Designing a minibinder against a Chloroflexota Aha1-like protein

How can a small protein grip a surface where oily side chains lie alongside charges of both signs? It has to cover the nonpolar parts while offering a partner to each polar group it takes away from water. That is the problem posed by our target, the Activator of Hsp90 ATPase homologue 1/2-like C-terminal domain-containing protein from a Chloroflexota bacterium.

The target sequence: MAETFVGHASVTINTSRAHVWDALVNPEKIKQYMPVTSVVSDWRENSPIVWRSEFQDKPFEVRGTILRSDPERLLEYDHSLPVFRASGRGHSSASHQRVTIELRDEGAQTHVSVTEQGNKTRRELEHSEGSWRMVLNGMKALLEGARV

The starting minibinder, of 81 residues: MDLEELIEEILSAVDFMPPFNRIRVEGEVTLEDLKEIYERVKEVEPNVPIQIIFSIGPDEEVSLFFERDKNGEVVVHIEKI

The predicted pose of the binder on its target:
Amino acid sequence: MAETFVGHASVTINTSRAHVWDALVNPEKIKQYMPVTSVVSDWRENSPIVWRSEFQDKPFEVRGTILRSDPERLLEYDHSLPVFRASGRGHSSASHQRVTIELRDEGAQTHVSVTEQGNKTRRELEHSEGSWRMVLNGMKALLEGARV
Amino acid sequence: MDLEELIEEILSAVDFMPPFNRIRVEGEVTLEDLKEIYERVKEVEPNVPIQIIFSIGPDEEVSLFFERDKNGEVVVHIEKI
């Protein structure tokens, strides 16, 4: 029986919640801070979300479900891990990560906080937090660097 | 999928960036297979921390974490999860 370790990461971005929300749900912006070639979703609750990527002509997909979607305030989804098969016989994995992203005003800036459920060890927790810090820092660089 | 094809699939995945730098290998692998996968992934020196999760039995999963230590060397941590 594995314990659950909830990962936390956050960043403050010098922009509005509306601009941060657009970066969360606009595939053209998502591609600039996440390693994907496409993201497909209508961003409505209970709808699917699919992230796709390609490296050296090898496509992969991550599939999930939008759990909550409150524009400019909260986006929550789950997803499975990318899966490769060792034996050619499929075995469905029940492993899922649940990600909650919350936006809050901090004066003229936006505080973005991410939590990730589904970690089973302290090492997975630390990995989760480091990974999300990198993603959030990429989003910050995108939104603060795109001043035109 | 034979072992070499599986290794090629895994090696293509080790360039994934957060948050998609965790992958799962479905189907049981032997300990000998796991050793070869470990050695091959370590040799490519992944750019970011990578977790690969394997099933070695009905209720036995093993996680391999690859990351760089303070000296910049790739190390692996092996855990049952």
């Amino acid at each position: 029986m594995a314990e659950t370790f909830v990962g936390h990461a956050s960043v403050t971005i010098n922009t509005s919640r509306a601009h941060v929300w657009d970066a969360l749900v606009n595939p053209e912006k998502i591609k600039q801070y996440m390693p994907v070639t496409s993201v497909v979703s209508d961003w409505r609750e209970n709808s699917p979300i699919v992230w796709r990527s390609e490296f050296q002509d090898k496509p992969f997909e991550v599939r999930g479900t939008i759990l909550r979607s409150d524009p400019e305030r909260l986006l929550e989804y789950d997803h499975s891990l990318p899966v490769f098969r060792a034996s050619g016989r499929g075995h469905s994995s029940a492993s899922h990560q649940r990600v909650t992203i919350e936006l809050r005003d901090e004066g003229a800036q936006t505080h973005v906080s991410v939590t990730e459920q589904g970690n089973k060890t302290r090492r997975e927790l630390e990995h989760s937090e480091g990974s999300w810090r990198m993603v959030l820092n990429g989003m910050k660089a995108l939104l603060e660097g795109a001043r035109v | 999928m034979d072992l070499e094809e599986l290794i090629e699939e895994i090696l293509s995945a080790v360039d994934f960036m957060p948050p998609f730098n965790r992958i799962r290998v479905e189907g049981e692998v032997t300990l000998e297979d796991l050793k070869e996968i470990y050695e091959r992934v370590k040799e490519v020196e992944p750019n970011v921390p990578i977790q690969i999760i394997f099933s070695i039995g009905p209720d036995e999963e093993v996680s391999l974490f690859f990351e760089r230590d303070k000296n910049g060397e790739v190390v692996v941590h092996i855990e049952k999860i």

The binder's first helix lies against target K58 and F84, and the following loop meets a hydrophobic patch that includes target W51, F60 and V62. Its first strand pairs with the backbone of target P82, F84 and A86, while its other strands face the stretch from target K120 to H127. Target residues are always marked as such, and all others are the binder's.

Every structure here, and every effect on binding, comes from computation and not from experiment. Each round mutates the baseline, the best design so far, and is compared with it.

Round 1. What does R22→Q do in the first strand? Prediction: the variant underperforms in silico, and the baseline stays. Arginine forms a salt bridge with target E116, hydrogen-bonds to target N119 and rests against target H127. The shorter, neutral glutamine only leans on target E124, which suggests that reach, charge or both matter here.

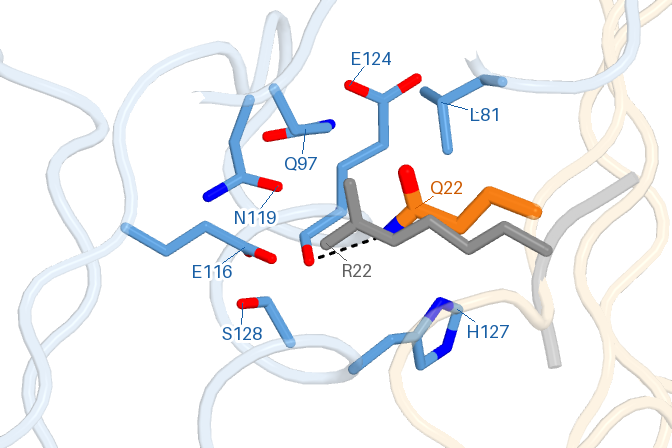
R22→Q is shown with the old side chain in gray, the new one in orange and target residues, including E116, N119, E124 and H127, in blue. In every panel, a dashed line is a polar contact in that particular model; the description keeps to bonds found in a majority of the models.

Round 2. How does a hydrophobic residue, R22→L, fare in the same place? Prediction: the effect on binding is negative, so arginine remains. Leucine finds contacts with target L81 and E124, but its side chain can form neither a salt bridge nor a hydrogen bond. As with glutamine, the likely cost is the loss of arginine's polar partners.

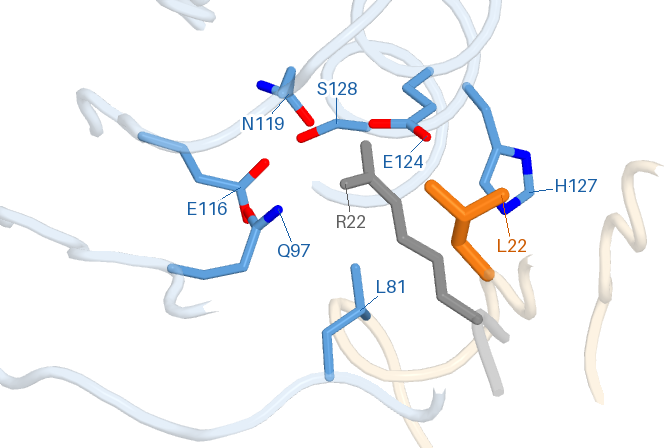
R22→L is shown among target L81, E116, N119, E124 and H127.

Round 3. What follows from V29→Y, in the loop after the first strand? Prediction: computed binding is about unchanged, and the mutation is not kept. Valine only grazes target A86, and tyrosine does no more. The larger ring apparently finds no further surface to cover.

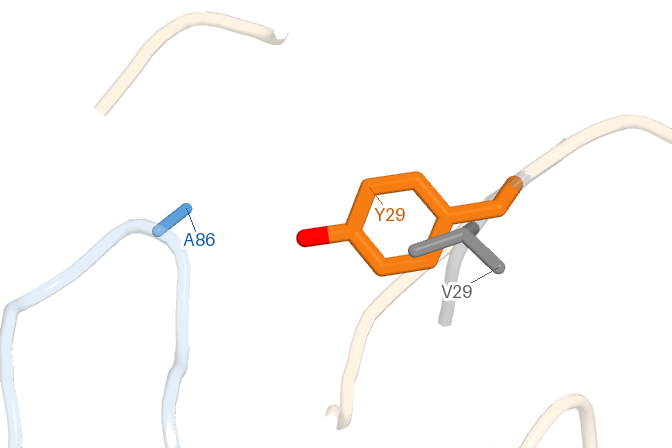
V29→Y appears beside target A86.

Round 4. What happens with N21→I/R22→N/F65→M, spanning the loop after the first helix and the first and third strands? Prediction: modelled binding is reduced, and the set is dropped. All three original residues contact target H127, and R22 also pairs with target E116. The variant cannot be placed reliably on the target, so its contacts are unknown. Losing R22 is a plausible cause, though the other mutations may contribute.

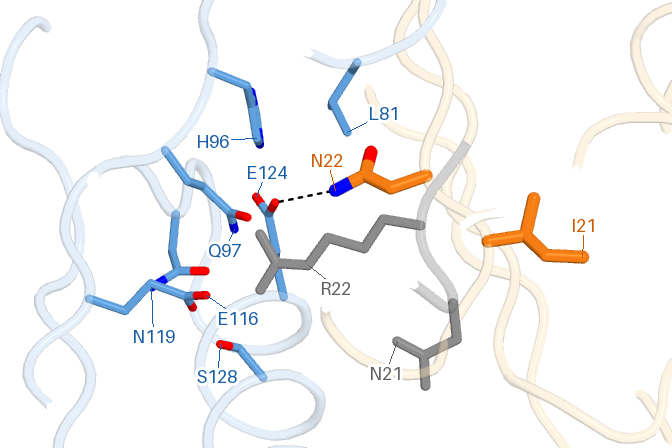
N21→I/R22→N is shown with target residues including Q97, E116, N119 and E124.

Round 5. Where does E26→K/Q51→E/E79→V, across the first, second and fourth strands, take the design? Prediction: it underperforms in silico and is set aside. In the baseline, E26 pairs with the backbone of target F84 and A86, Q51 hydrogen-bonds to target E124, and E79 forms a salt bridge with target R123. No trustworthy bound arrangement emerges for the variant. Repulsion between E51 and target E124 is conceivable, but the three effects cannot be separated.

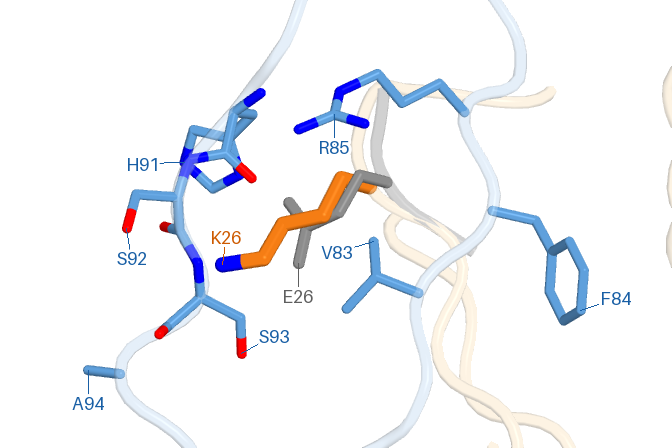
E26→K, with the variant laid onto the earlier design's pose, is shown near target V83, F84, R85, H91 and S93.

Round 6. What about V25→H/F65→D/I81→Y, in the first, third and fourth strands? Prediction: the net effect is roughly neutral, and the baseline stands. Position 25 stays at the fringe of the interface. Aspartate at 65 keeps contact with target R123 but gives up target H127. Tyrosine at 81 trades target T121 for target K120 and E124, with a hydrogen bond to the latter. Gains and losses may cancel.

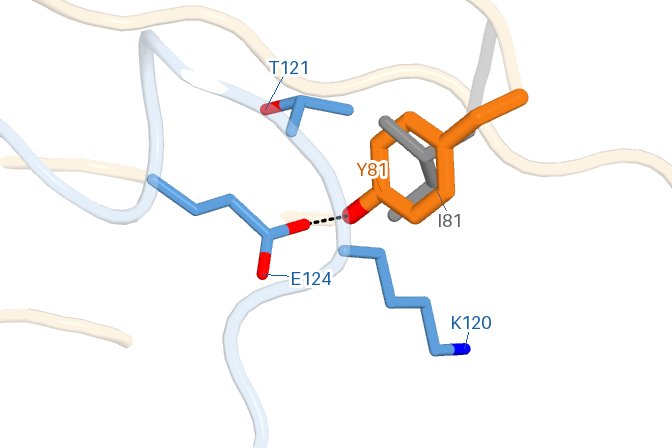
I81→Y is drawn with target K120, T121 and E124.

Round 7. How does the design respond to H77→E in the fourth strand? Prediction: computed binding is greatly improved, and this becomes the baseline. Histidine hydrogen-bonds to target R123, whereas glutamate forms a salt bridge and still lies against it. A full negative charge probably suits the arginine better than a mostly neutral ring does. Other contacts shift too: E79 loses its salt bridge to that arginine, while P49 meets target M134 and Q51 meets target H127.

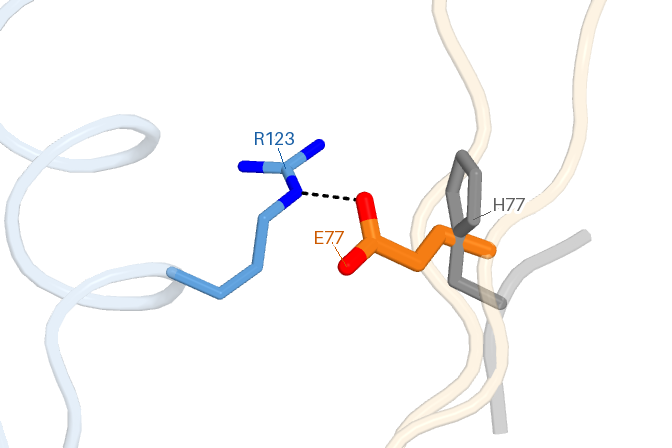
H77→E is shown beside target R123.

Round 8. What does trimming a first-strand side chain, V25→A, do? Prediction: modelled binding hardly moves, so valine stays. Valine rests on target A86, while alanine only brushes target F84. Together with the neutral set that contained histidine here, this suggests that the side chain contributes little.

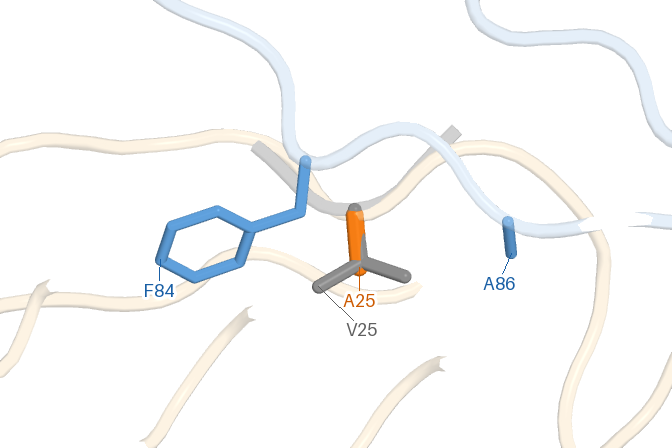
V25→A appears with target F84 and A86.

Round 9. And what of lengthening one, V48→L, in the loop before the second strand? Prediction: the two designs are about level in silico, and the baseline holds. Either residue makes only glancing contact with target M134. P18 and P19 pick up nonpolar contacts elsewhere, with no evident benefit.

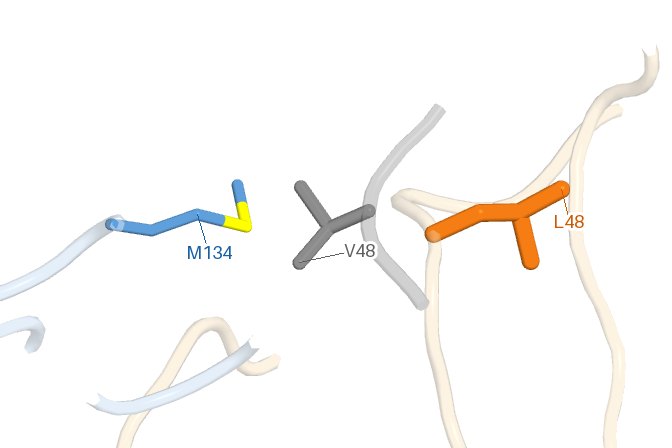
V48→L is drawn next to target M134.

Round 10. What comes of N21→V, just before the first strand? Prediction: the effect is negative, and asparagine is retained. The backbone hydrogen bond to target H127 survives, since it needs no particular side chain. Valine, however, cannot reproduce asparagine's hydrogen bond to target S131, which probably accounts for the loss.

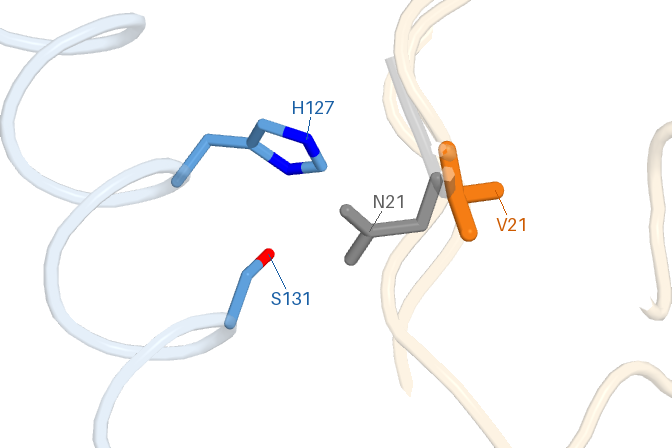
N21→V is shown with target H127 and S131.

Round 11. How does P19→L, in the same loop, compare? Prediction: it underperforms in silico and is not adopted. Proline only skims target M34 and H79 in this baseline, whereas leucine settles against target V36, W51 and V62. The contacts therefore do not explain the result. One possibility is that proline's ring holds the loop in a useful shape.

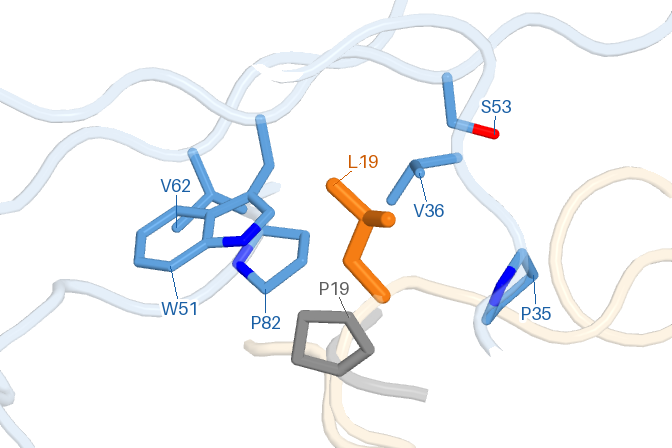
P19→L, with the old binder laid onto the new pose, is shown near target V36, W51 and V62.

Round 12. What is the effect of E67→H in the third strand? Prediction: computed binding is sharply reduced, so glutamate stays. Its salt bridge to target R123 disappears, and histidine finds no lasting partner. Q51 also loses its hydrogen bond to target E124. This mirrors round 7: at both 67 and 77, target R123 seems to prefer a carboxylate to histidine.

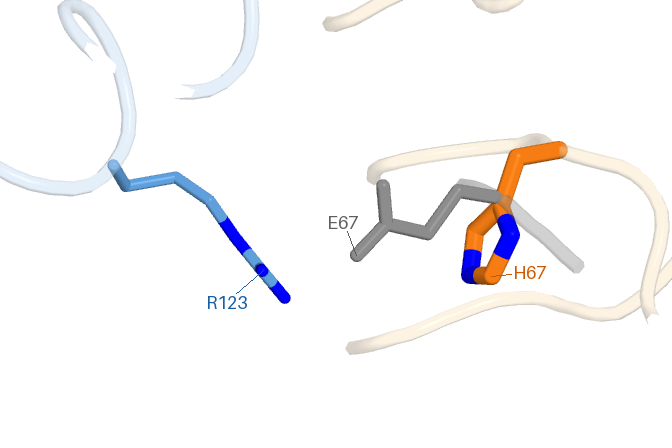
E67→H appears beside target R123.

Round 13. What results from P49→Y/I50→W/E61→K, at the entry to the second strand and in the third? Prediction: the effect is strongly negative, and the set is discarded. Position 49 moves from target M134 to target H127 and G130. Position 50 gains a backbone hydrogen bond to target H127, while N21 loses its bonds to target H127 and S131. Lysine at 61 gives up the salt bridge to target K120. Crowding by the rings and the charge reversal are both plausible causes.

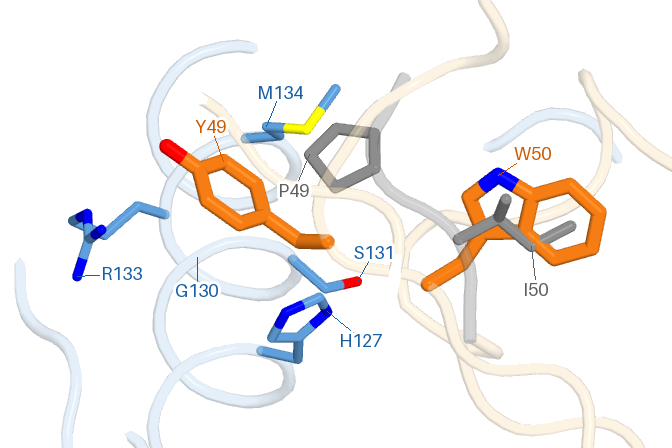
P49→Y/I50→W is shown with target H127, G130, S131 and M134.

Round 14. How does E9→R/E28→D/I81→N fare, changing the first helix, a loop and the last residue? Prediction: it outperforms in silico, and all three mutations enter the baseline. Position 9 exchanges a salt bridge with target K58 for hydrogen bonds to the backbone of target K58 and P59, and lies along target F60 and F84. E8 now supplies a salt bridge to target K58. Position 28, previously peripheral, pairs backbone to backbone with target S87, as M1 does with target R85. Position 81 remains marginal. The contacts suggest gains around 9 and 28, but neither mutation is tested alone.

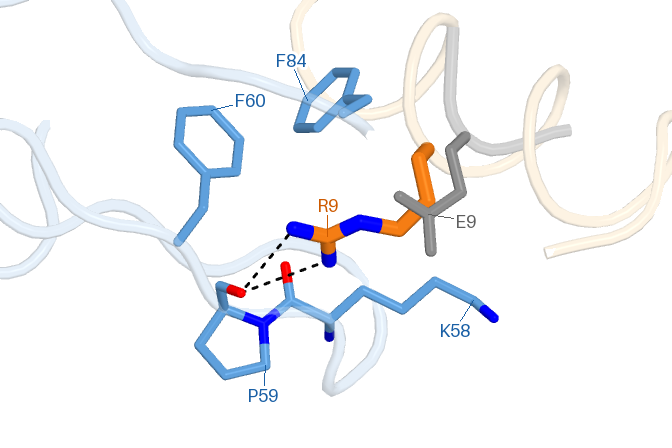
E9→R is drawn with target K58, P59, F60 and F84.

Round 15. What does P19→R/V25→K/E61→D do to this baseline? Prediction: modelled binding is greatly reduced, and none of the mutations is kept. Proline now nestles against target W51, V62 and H79, while arginine contacts target S53 instead. Lysine at 25 gains contact with target F84, but the shorter aspartate at 61 loses the salt bridge to target K120, and M1 loses its backbone pairing. A charge may be unwelcome in the hydrophobic patch, or the loop may again miss its proline, though no cause is isolated.

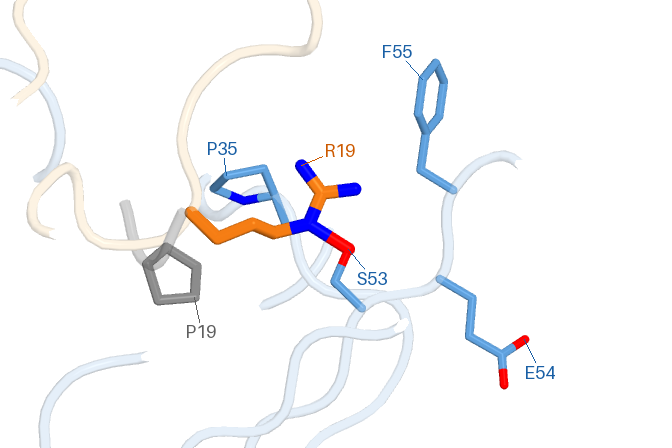
P19→R, with the old binder laid onto the new pose, is shown near target P35, S53, E54 and F55.

Round 16. What happens with D2→S/G57→T/F65→E, near the amino terminus and in the second and third strands? Prediction: the variant underperforms by a wide margin in silico, leaving the baseline in place. Positions 2 and 57 have little target contact before or after. Glutamate at 65 gains a salt bridge to target R123 but loses phenylalanine's contacts with target E124 and H127, and M1's backbone pairing vanishes. Since the set containing aspartate at 65 is neutral in round 6, an acid here cannot simply be blamed.

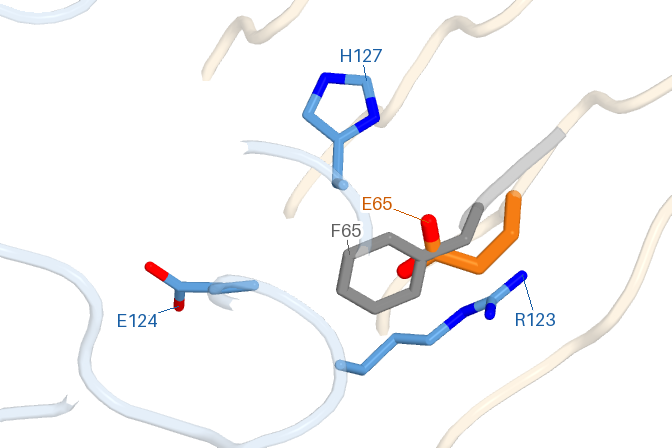
F65→E is shown with target R123, E124 and H127.

The best design overall carries E9→R/E28→D/H77→E/I81→N. Its interface is modelled with confidence, and its predicted binding is greatly improved over the start.

Its sequence: MDLEELIERILSAVDFMPPFNRIRVEGDVTLEDLKEIYERVKEVEPNVPIQIIFSIGPDEEVSLFFERDKNGEVVVEIEKN

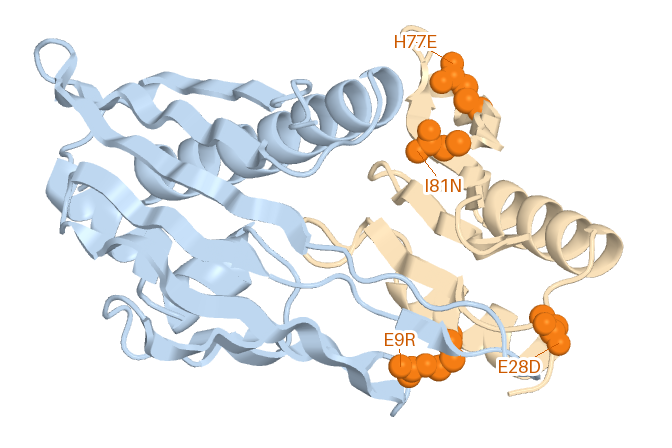
The whole final complex is shown with the target in pale blue, the binder in pale orange and the side chains that differ from the start as orange spheres.

So what does this target want from a binder? The predictions most clearly favor glutamates at 67 and 77, both paired with target R123. They also favor a long, positive arginine at 22, which in the final model bonds to target Q97, N119 and E124, along with a hydrogen-bonding asparagine at 21 and proline at 19.

With less direct support, they favor arginine at 9 and a glutamate at 61 that reaches target K120. In the model, the nonpolar loop from F16 to F20 covers the hydrophobic patch, while the backbones of M1, R24, E26 and D28 pair with the stretch from target P82 to S87.

The predictions argue against removing the acids around target R123, shortening or neutralizing R22, and trading N21 or P19 for a branched hydrophobic residue. The size changes tried at the fringe positions 25, 29 and 48 bring no predicted gain.